A lysine on a strand of the target, hydrogen-bonded to the binder's backbone where a helix turned into a loop, was the most distinctive residue of this site. Around it lay a helix bearing leucines and aspartates and, further along, a stretch of exposed backbone. The target was a YgiT-type zinc finger domain-containing protein from Hymenobacter, possibly a single domain of it.

Target sequence: MSKCLTCRAGDMVAGHTTVTFTKNDRVTIFRQVPALVCDCCGDYSLSLDVTDQLLQEAKNAEQRGVQVEIVNWQIAA

The starting design was an 80-residue minibinder that met the target mainly through its third and fourth helices.

Starting sequence: MSVRAFVEAVLEENPSEEEIEKMLEEIAKELSADELELWAMKAAQAFTGDSDDLDAAQEFTRSLKRILERLRARGIAHNN

All structures and outcomes here were computed, with each verdict coming from a prediction of the interface and none from an experiment.

The first mutant made the change M41R in the starting design, the initial running best. Binder Met41, in the third helix, had rested against target Leu36 and the stretch from Ser45 to Leu48. Predicted target engagement was comparable to the running best. Arginine kept only target Leu46 and Ser47, while binder Lys42 traded its hydrogen bond to the target's Tyr44 backbone for one to Thr6. Losses and gains may have cancelled, and the change was not kept.

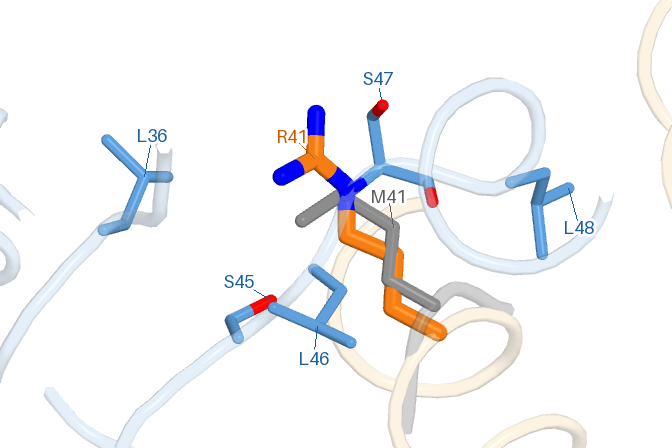
M41R beside target Leu36 and Ser45 to Leu48, with the old side chain in gray, the new one in orange and target residues in blue. Each close-up shows one of several predicted models, with close polar atoms joined by dashes; the discussion ignores those that don't recur across predictions.

The next mutant paired M41R with D55T, in the fourth helix, where binder Asp55 had formed a salt bridge with target Lys59. The modelled hold on the target was neither tighter nor looser. Arg41 sat as before, and Thr55 hydrogen-bonded to target Lys59, perhaps an adequate substitute for the charge pair.

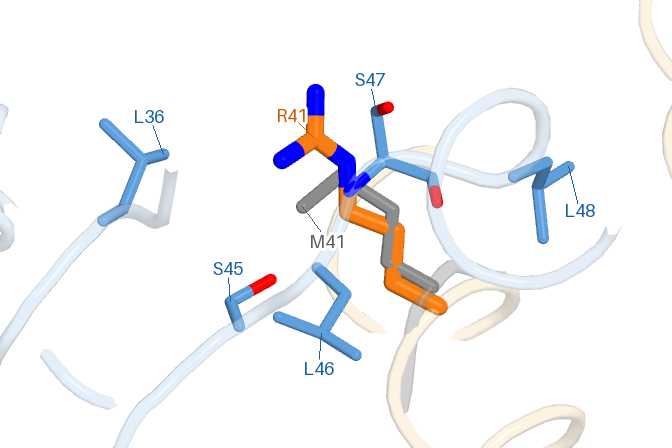
M41R with target Leu36, Ser45, Leu46, Ser47 and Leu48.

T48V and K65A came together. Binder Thr48 had touched target Phe21 and Leu55 and bonded to Lys23 through its backbone, while binder Lys65 had lain against target Leu48 and paired with Asp49. Predicted affinity was at parity with the running best. Valine preserved the threonine's contacts, and alanine still reached target Leu48 without the salt bridge, which suggested that the bridge contributed little.

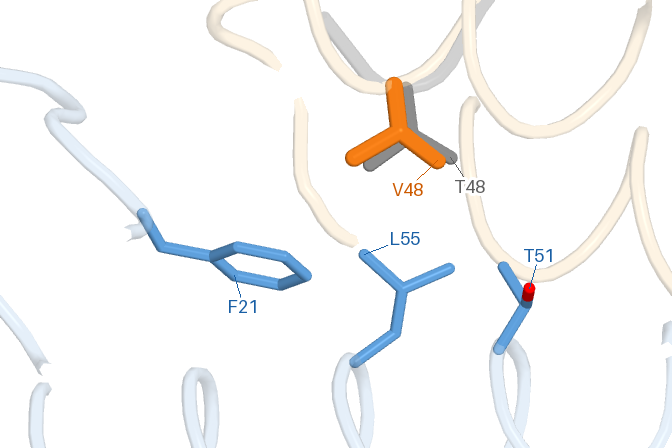
T48V with target Phe21, Thr51 and Leu55.

T48V was then made alone, at the end of the third helix facing target Phe21 and Leu55. The binder was predicted to hold on about as tightly as the running best. Its contacts were unchanged. Valine resembles threonine in shape, so the hydroxyl appeared dispensable.

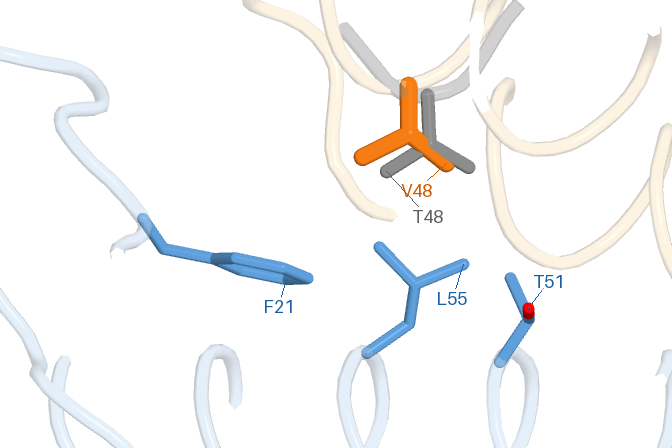
T48V beside the target's Phe21, Thr51 and Leu55.

Another mutant combined T48V with G49A, at the neighboring binder glycine, whose backbone had bonded to target Lys23. The pair had a neutral influence on computed binding. Both positions kept their bonds to that lysine, as main-chain interactions can when a side chain is replaced.

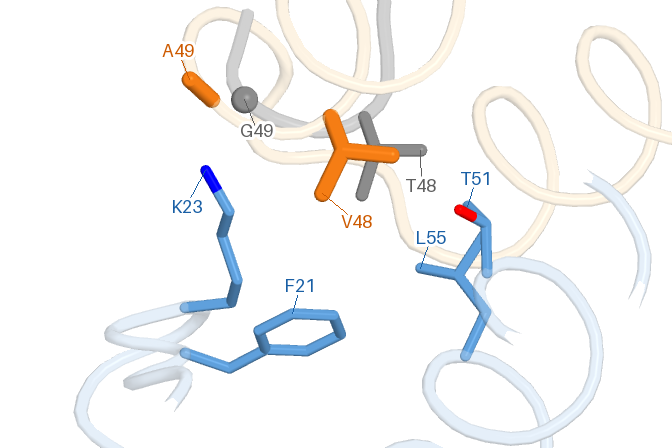
T48V and G49A with target Phe21, Lys23, Thr51 and Leu55.

G49A was also made by itself, adding a methyl group to a residue whose only partner had been target Lys23. It made for an essentially unchanged binder in the prediction. The backbone bond survived and the methyl found no partner, so this helix end apparently did not need glycine's flexibility.

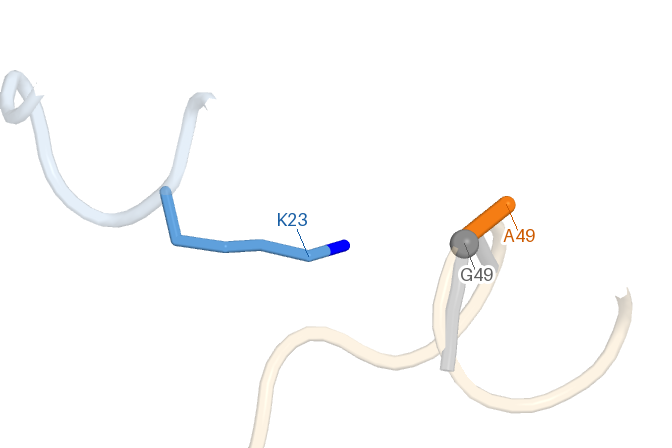
G49A beside target Lys23.

K65Y put an aromatic ring in the fourth helix, where the lysine had met target Leu48 and Asp49. Computed engagement was comparable to the running best. Tyrosine retained the leucine contact but lost the salt bridge, and binder Met41 slipped off target Leu48. As with alanine, the charge seemed optional.

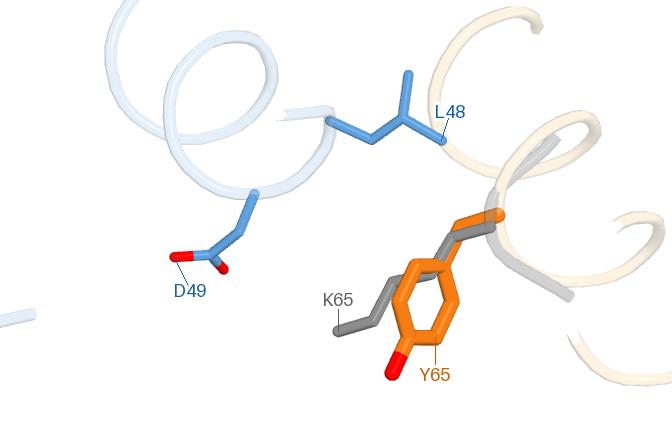
K65Y with target Leu48 and Asp49.

L54I altered a fourth-helix leucine that had nestled against target Lys23, Ala58 and Lys59. The predicted hold was no tighter and no looser. Isoleucine kept those partners and added target Leu55, but binder Gly49 lost its bond to target Lys23, possibly offsetting the extra packing. The starting design remained the running best.

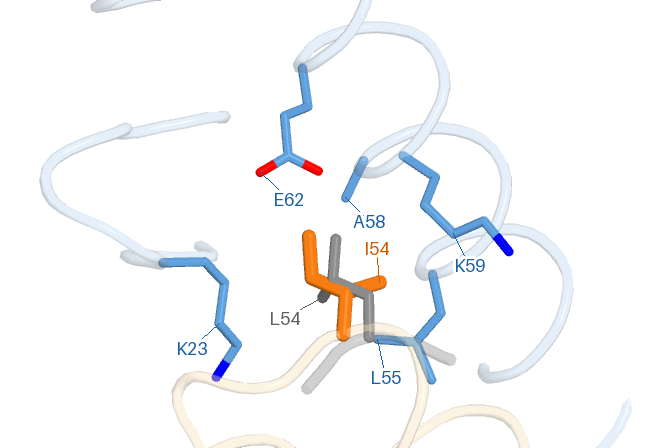
L54I among target Lys23, Leu55, Ala58, Lys59 and Glu62.

A44P and Q45E changed adjacent residues in the third helix. Binder Ala44 had only grazed target Leu48 and Thr51, and binder Gln45 had leaned on target Tyr44 and bonded to its backbone. The result was a loss of predicted affinity. Proline packed more closely, but glutamate gave up the hydrogen bond and brought a negative charge near target Asp43. The backbone bonds from binder positions 48, 49 and 51 to target Lys23 also disappeared, with one forming from position 52. Charge repulsion, proline's strain on a helix, or both could have been responsible.

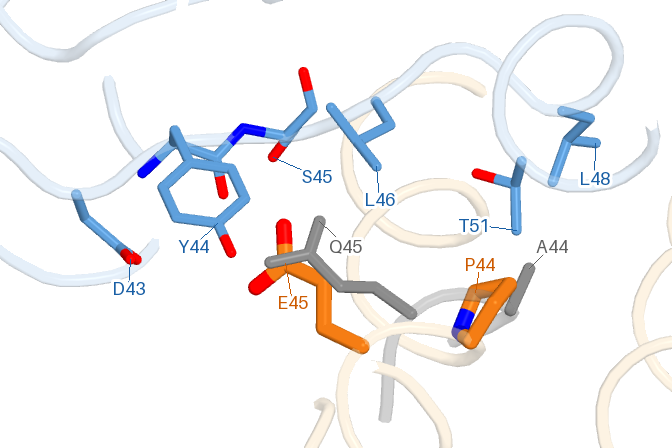
Q45E and A44P with target Asp43 to Leu46, Leu48 and Thr51.

A40I was combined with M41R. Binder Ala40 had scarcely reached target Leu48, one of the residues that binder Met41 also covered. This mutant was predicted to hold on more tightly and became the running best, carrying both changes forward. Ile40 packed against target Leu48, and Arg41 bonded to the backbone of target Ser45. Binder Lys42 switched to target Thr6, and binder Gln45 gained contact with target Leu46. Since M41R alone had been neutral, isoleucine probably helped by covering the leucine that arginine had left, although A40I was never tested alone.

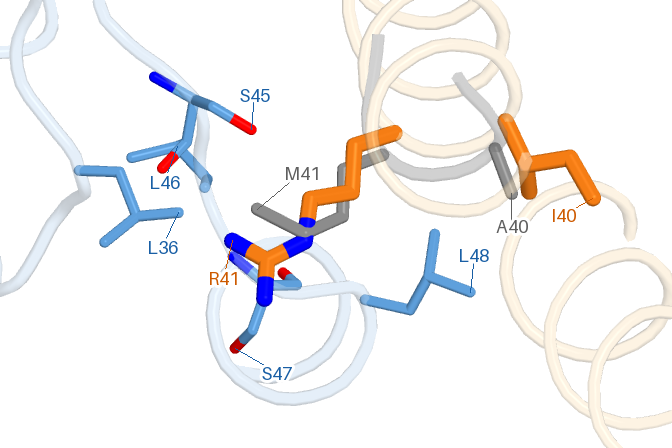
M41R and A40I with target Leu36 and Ser45 to Leu48.

L38N and D52P were made on that background. Binder Leu38, in the third helix, had touched target Ser2, Leu5 and Met12, and the backbone of binder Asp52, in a loop, had bonded to target Asn24. Together the changes disfavored predicted binding. Asparagine offered only a hydrogen bond to target Ser2, and proline made no lasting contact. The cost could have come from the uncovered hydrophobic patch or from the altered loop.

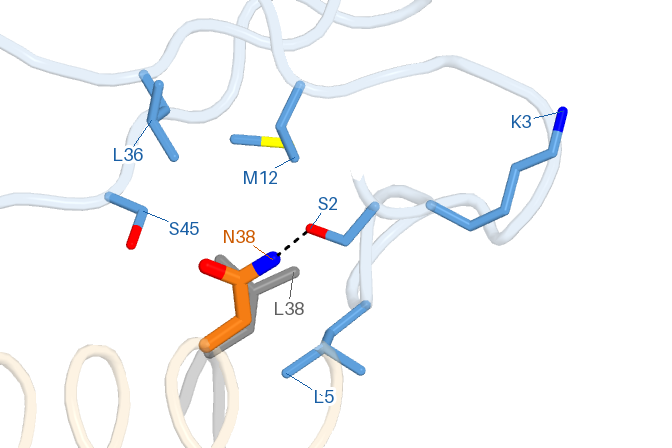
L38N with target Ser2, Leu5, Met12 and their neighbors.

T48M and T61Y enlarged two binder threonines. Thr48 had faced target Phe21 and Leu55, and Thr61, in the fourth helix, had sat against target Leu48, Thr51 and Asp52. The prediction was a far worse binder. Tyrosine added contact with target Leu55 and a bond to the Leu48 backbone, yet binder positions 48 and 49 let go of target Lys23. Binder Ala57 also left target Leu55, and binder Gln58 lost its bond to the target's Asp52 backbone. Extra bulk at either site may have wedged the surfaces apart.

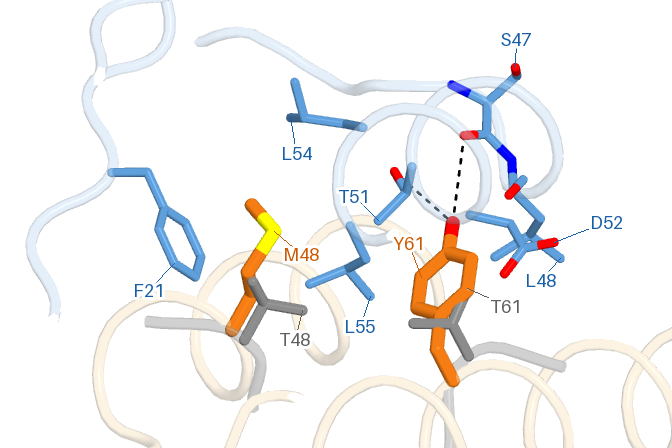
T61Y and T48M with target residues including Phe21, Leu48, Thr51, Asp52 and Leu55.

R62I replaced a fourth-helix arginine that had formed a salt bridge with target Asp52. Modelled engagement stayed level with the running best. Isoleucine hardly reached the aspartate, and binder Gln58 lost its bond to that residue's backbone. This salt bridge, too, seemed expendable, perhaps because water competed for the charges.

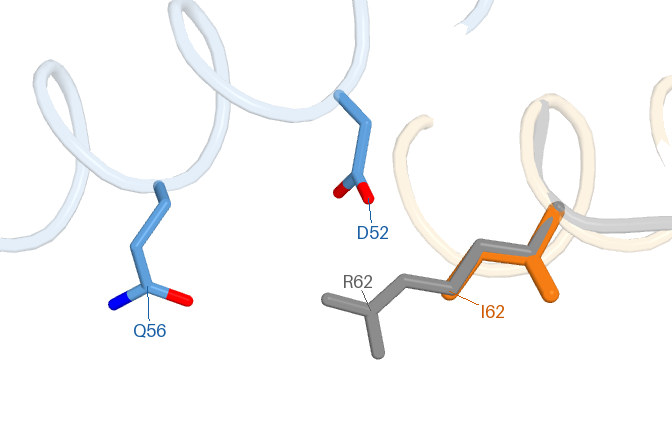
R62I with target Asp52 and Gln56.

R41G came with Q58M. Binder Arg41 had engaged target Ser45 to Ser47, and binder Gln58, in the fourth helix, had hydrogen-bonded to target Asp52, Gln56 and Lys59 while touching Leu55. The computed hold was looser. Glycine made only glancing contact, and methionine kept just target Leu55. Both changes removed hydrogen bonds, and glycine can also destabilize a helix, so neither could be singled out.

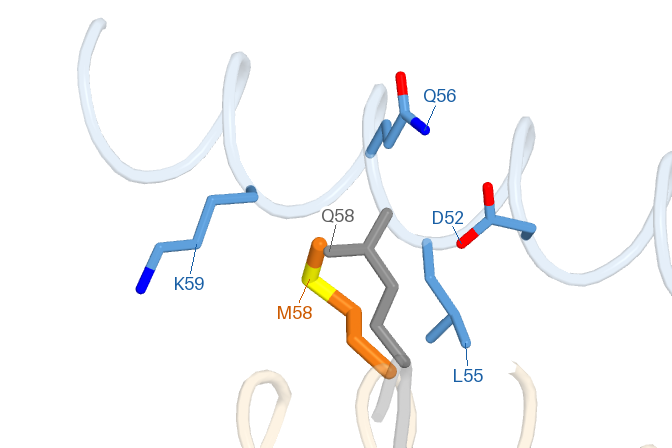
Q58M with target Asp52, Leu55, Gln56 and Lys59.

T48V returned, now alongside binder Ile40 and Arg41, where the threonine had still met target Phe21, Lys23 and Leu55. Predicted affinity showed parity with the running best. Valine again reproduced the contacts, consistent with shape mattering more here than polarity, and the change was not adopted.

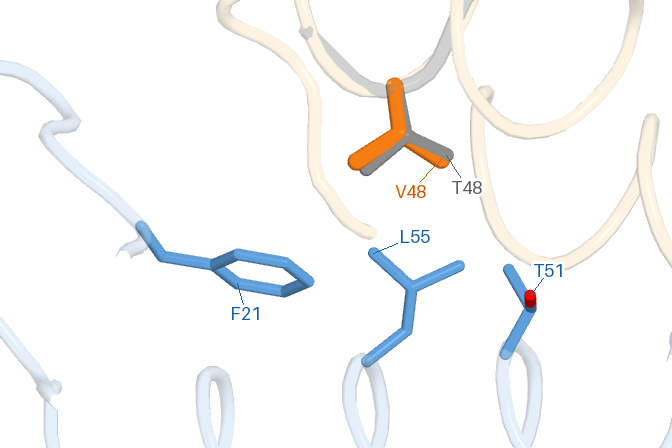
T48V facing target Phe21, Thr51 and Leu55.

L38F and L54A changed binder leucines at opposite ends of the interface, the first against target Ser2, Leu5 and Met12, the second against target Lys23, Ala58 and Lys59. The mutant was expected to hold on more loosely than the running best. Phenylalanine kept the old partners and added target Ser45, but binder Trp39 lost target Leu5. Alanine reached only target Lys59, and binder Gly49 released target Lys23. Crowding at one end and lost packing at the other were both plausible causes.

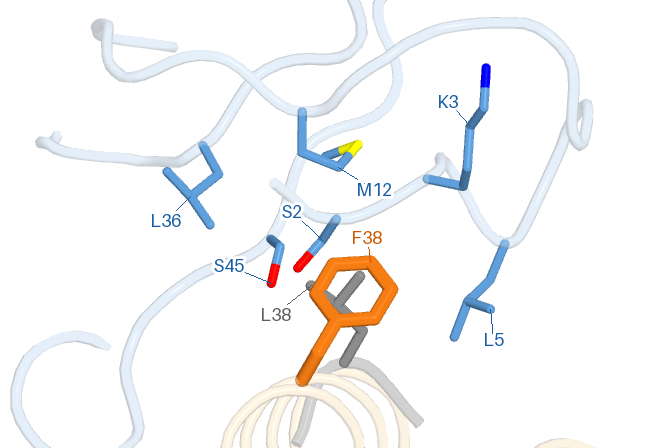
L38F with target residues including Ser2, Leu5, Met12 and Ser45.

S32T added a methyl group to a binder loop residue that had no persistent contact with the target. The change favored predicted binding and was carried forward into a new running best. Threonine made no stable contact either, so the contacts did not explain the gain.

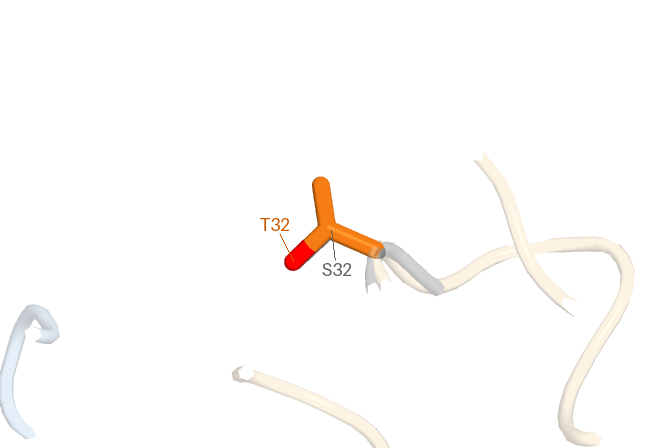
S32T, with no target residue near enough to be drawn.

W39F was paired with D55T. Binder Trp39, in the third helix, had rested on target Leu5, and binder Asp55 had paired with target Lys59. In the prediction, they made for a worse binder. Phenylalanine only brushed the leucine, threonine replaced the salt bridge with a hydrogen bond, and binder Lys42 moved from target Thr6 back to Tyr44. D55T had been tolerated earlier, which cast suspicion on the smaller ring, though that comparison involved a different background.

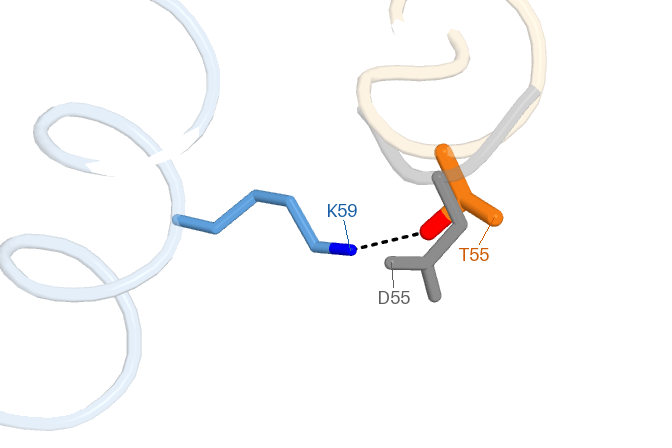
D55T beside target Lys59.

R41K exchanged one positive side chain for another, where the arginine had bonded to the target's Ser45 backbone and lain along Leu46 and Ser47. Predicted affinity fell. Lysine kept the packing but lost the bond, and binder Lys42 again left target Thr6 for Tyr44. Charge alone was apparently insufficient, and with binder Ile40 in place, arginine's reach and hydrogen bonding probably mattered.

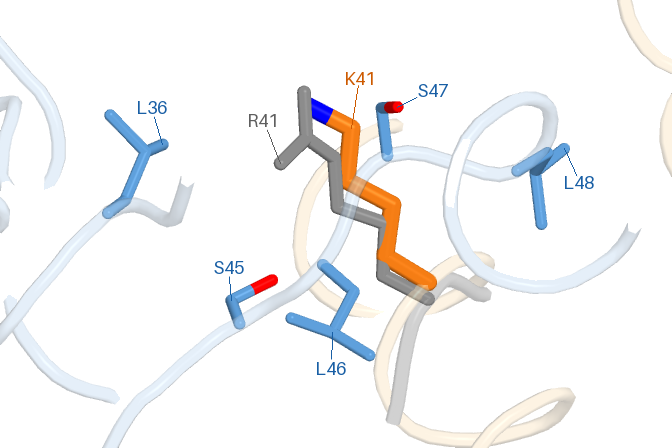
R41K with target Leu36 and Ser45 to Leu48.

The best design overall carried S32T, A40I and M41R. It was predicted to bind better than the starting design, and its interface was modelled with confidence.

Final sequence: MSVRAFVEAVLEENPSEEEIEKMLEEIAKELTADELELWIRKAAQAFTGDSDDLDAAQEFTRSLKRILERLRARGIAHNN

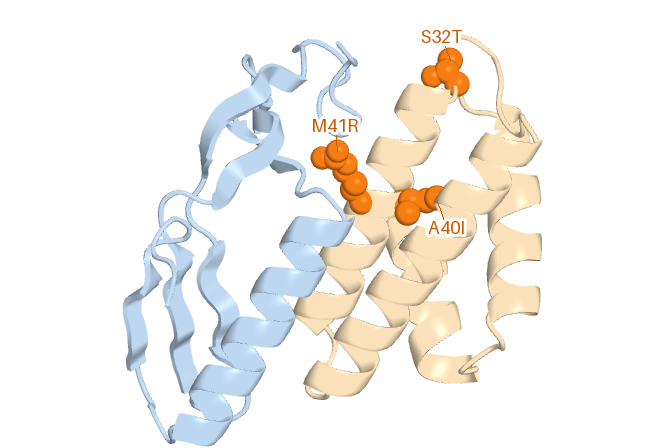
The whole final complex, with the target in pale blue, the binder in pale orange and side chains that differ from the start as orange spheres.

The predictions favored a binder that combined hydrophobic cover for the target's leucines with hydrogen bonds to its backbone. On the third helix, that meant Ile40 against target Leu48 together with Arg41 reaching target Ser45, Leu38 and Trp39 over target Leu5, and an uncharged Gln45 beside target Tyr44. Binder Lys42 paired with target Asp43, and its bond to target Thr6 was lost in several poorer mutants but had also appeared without any gain. Binder position 48 suited a compact threonine or valine, next to the backbone turn that held target Lys23. On the fourth helix, the favored designs had leucine or isoleucine at 54, a hydrogen-bonding glutamine at 58 and a small threonine at 61. Binder Thr32 helped for reasons unknown, while the salt bridges from binder positions 62 and 65 could each be given up.

The predictions most strongly disfavored added bulk at binder positions 48 and 61 together, and they also disfavored lysine in place of Arg41. The other cautions rested on paired changes and were less certain: proline at binder positions 44 or 52, glycine at 41, a negative charge near target Asp43, a polar or aromatic replacement for binder Leu38, smaller side chains at 39 or 54, and loss of the amide at 58.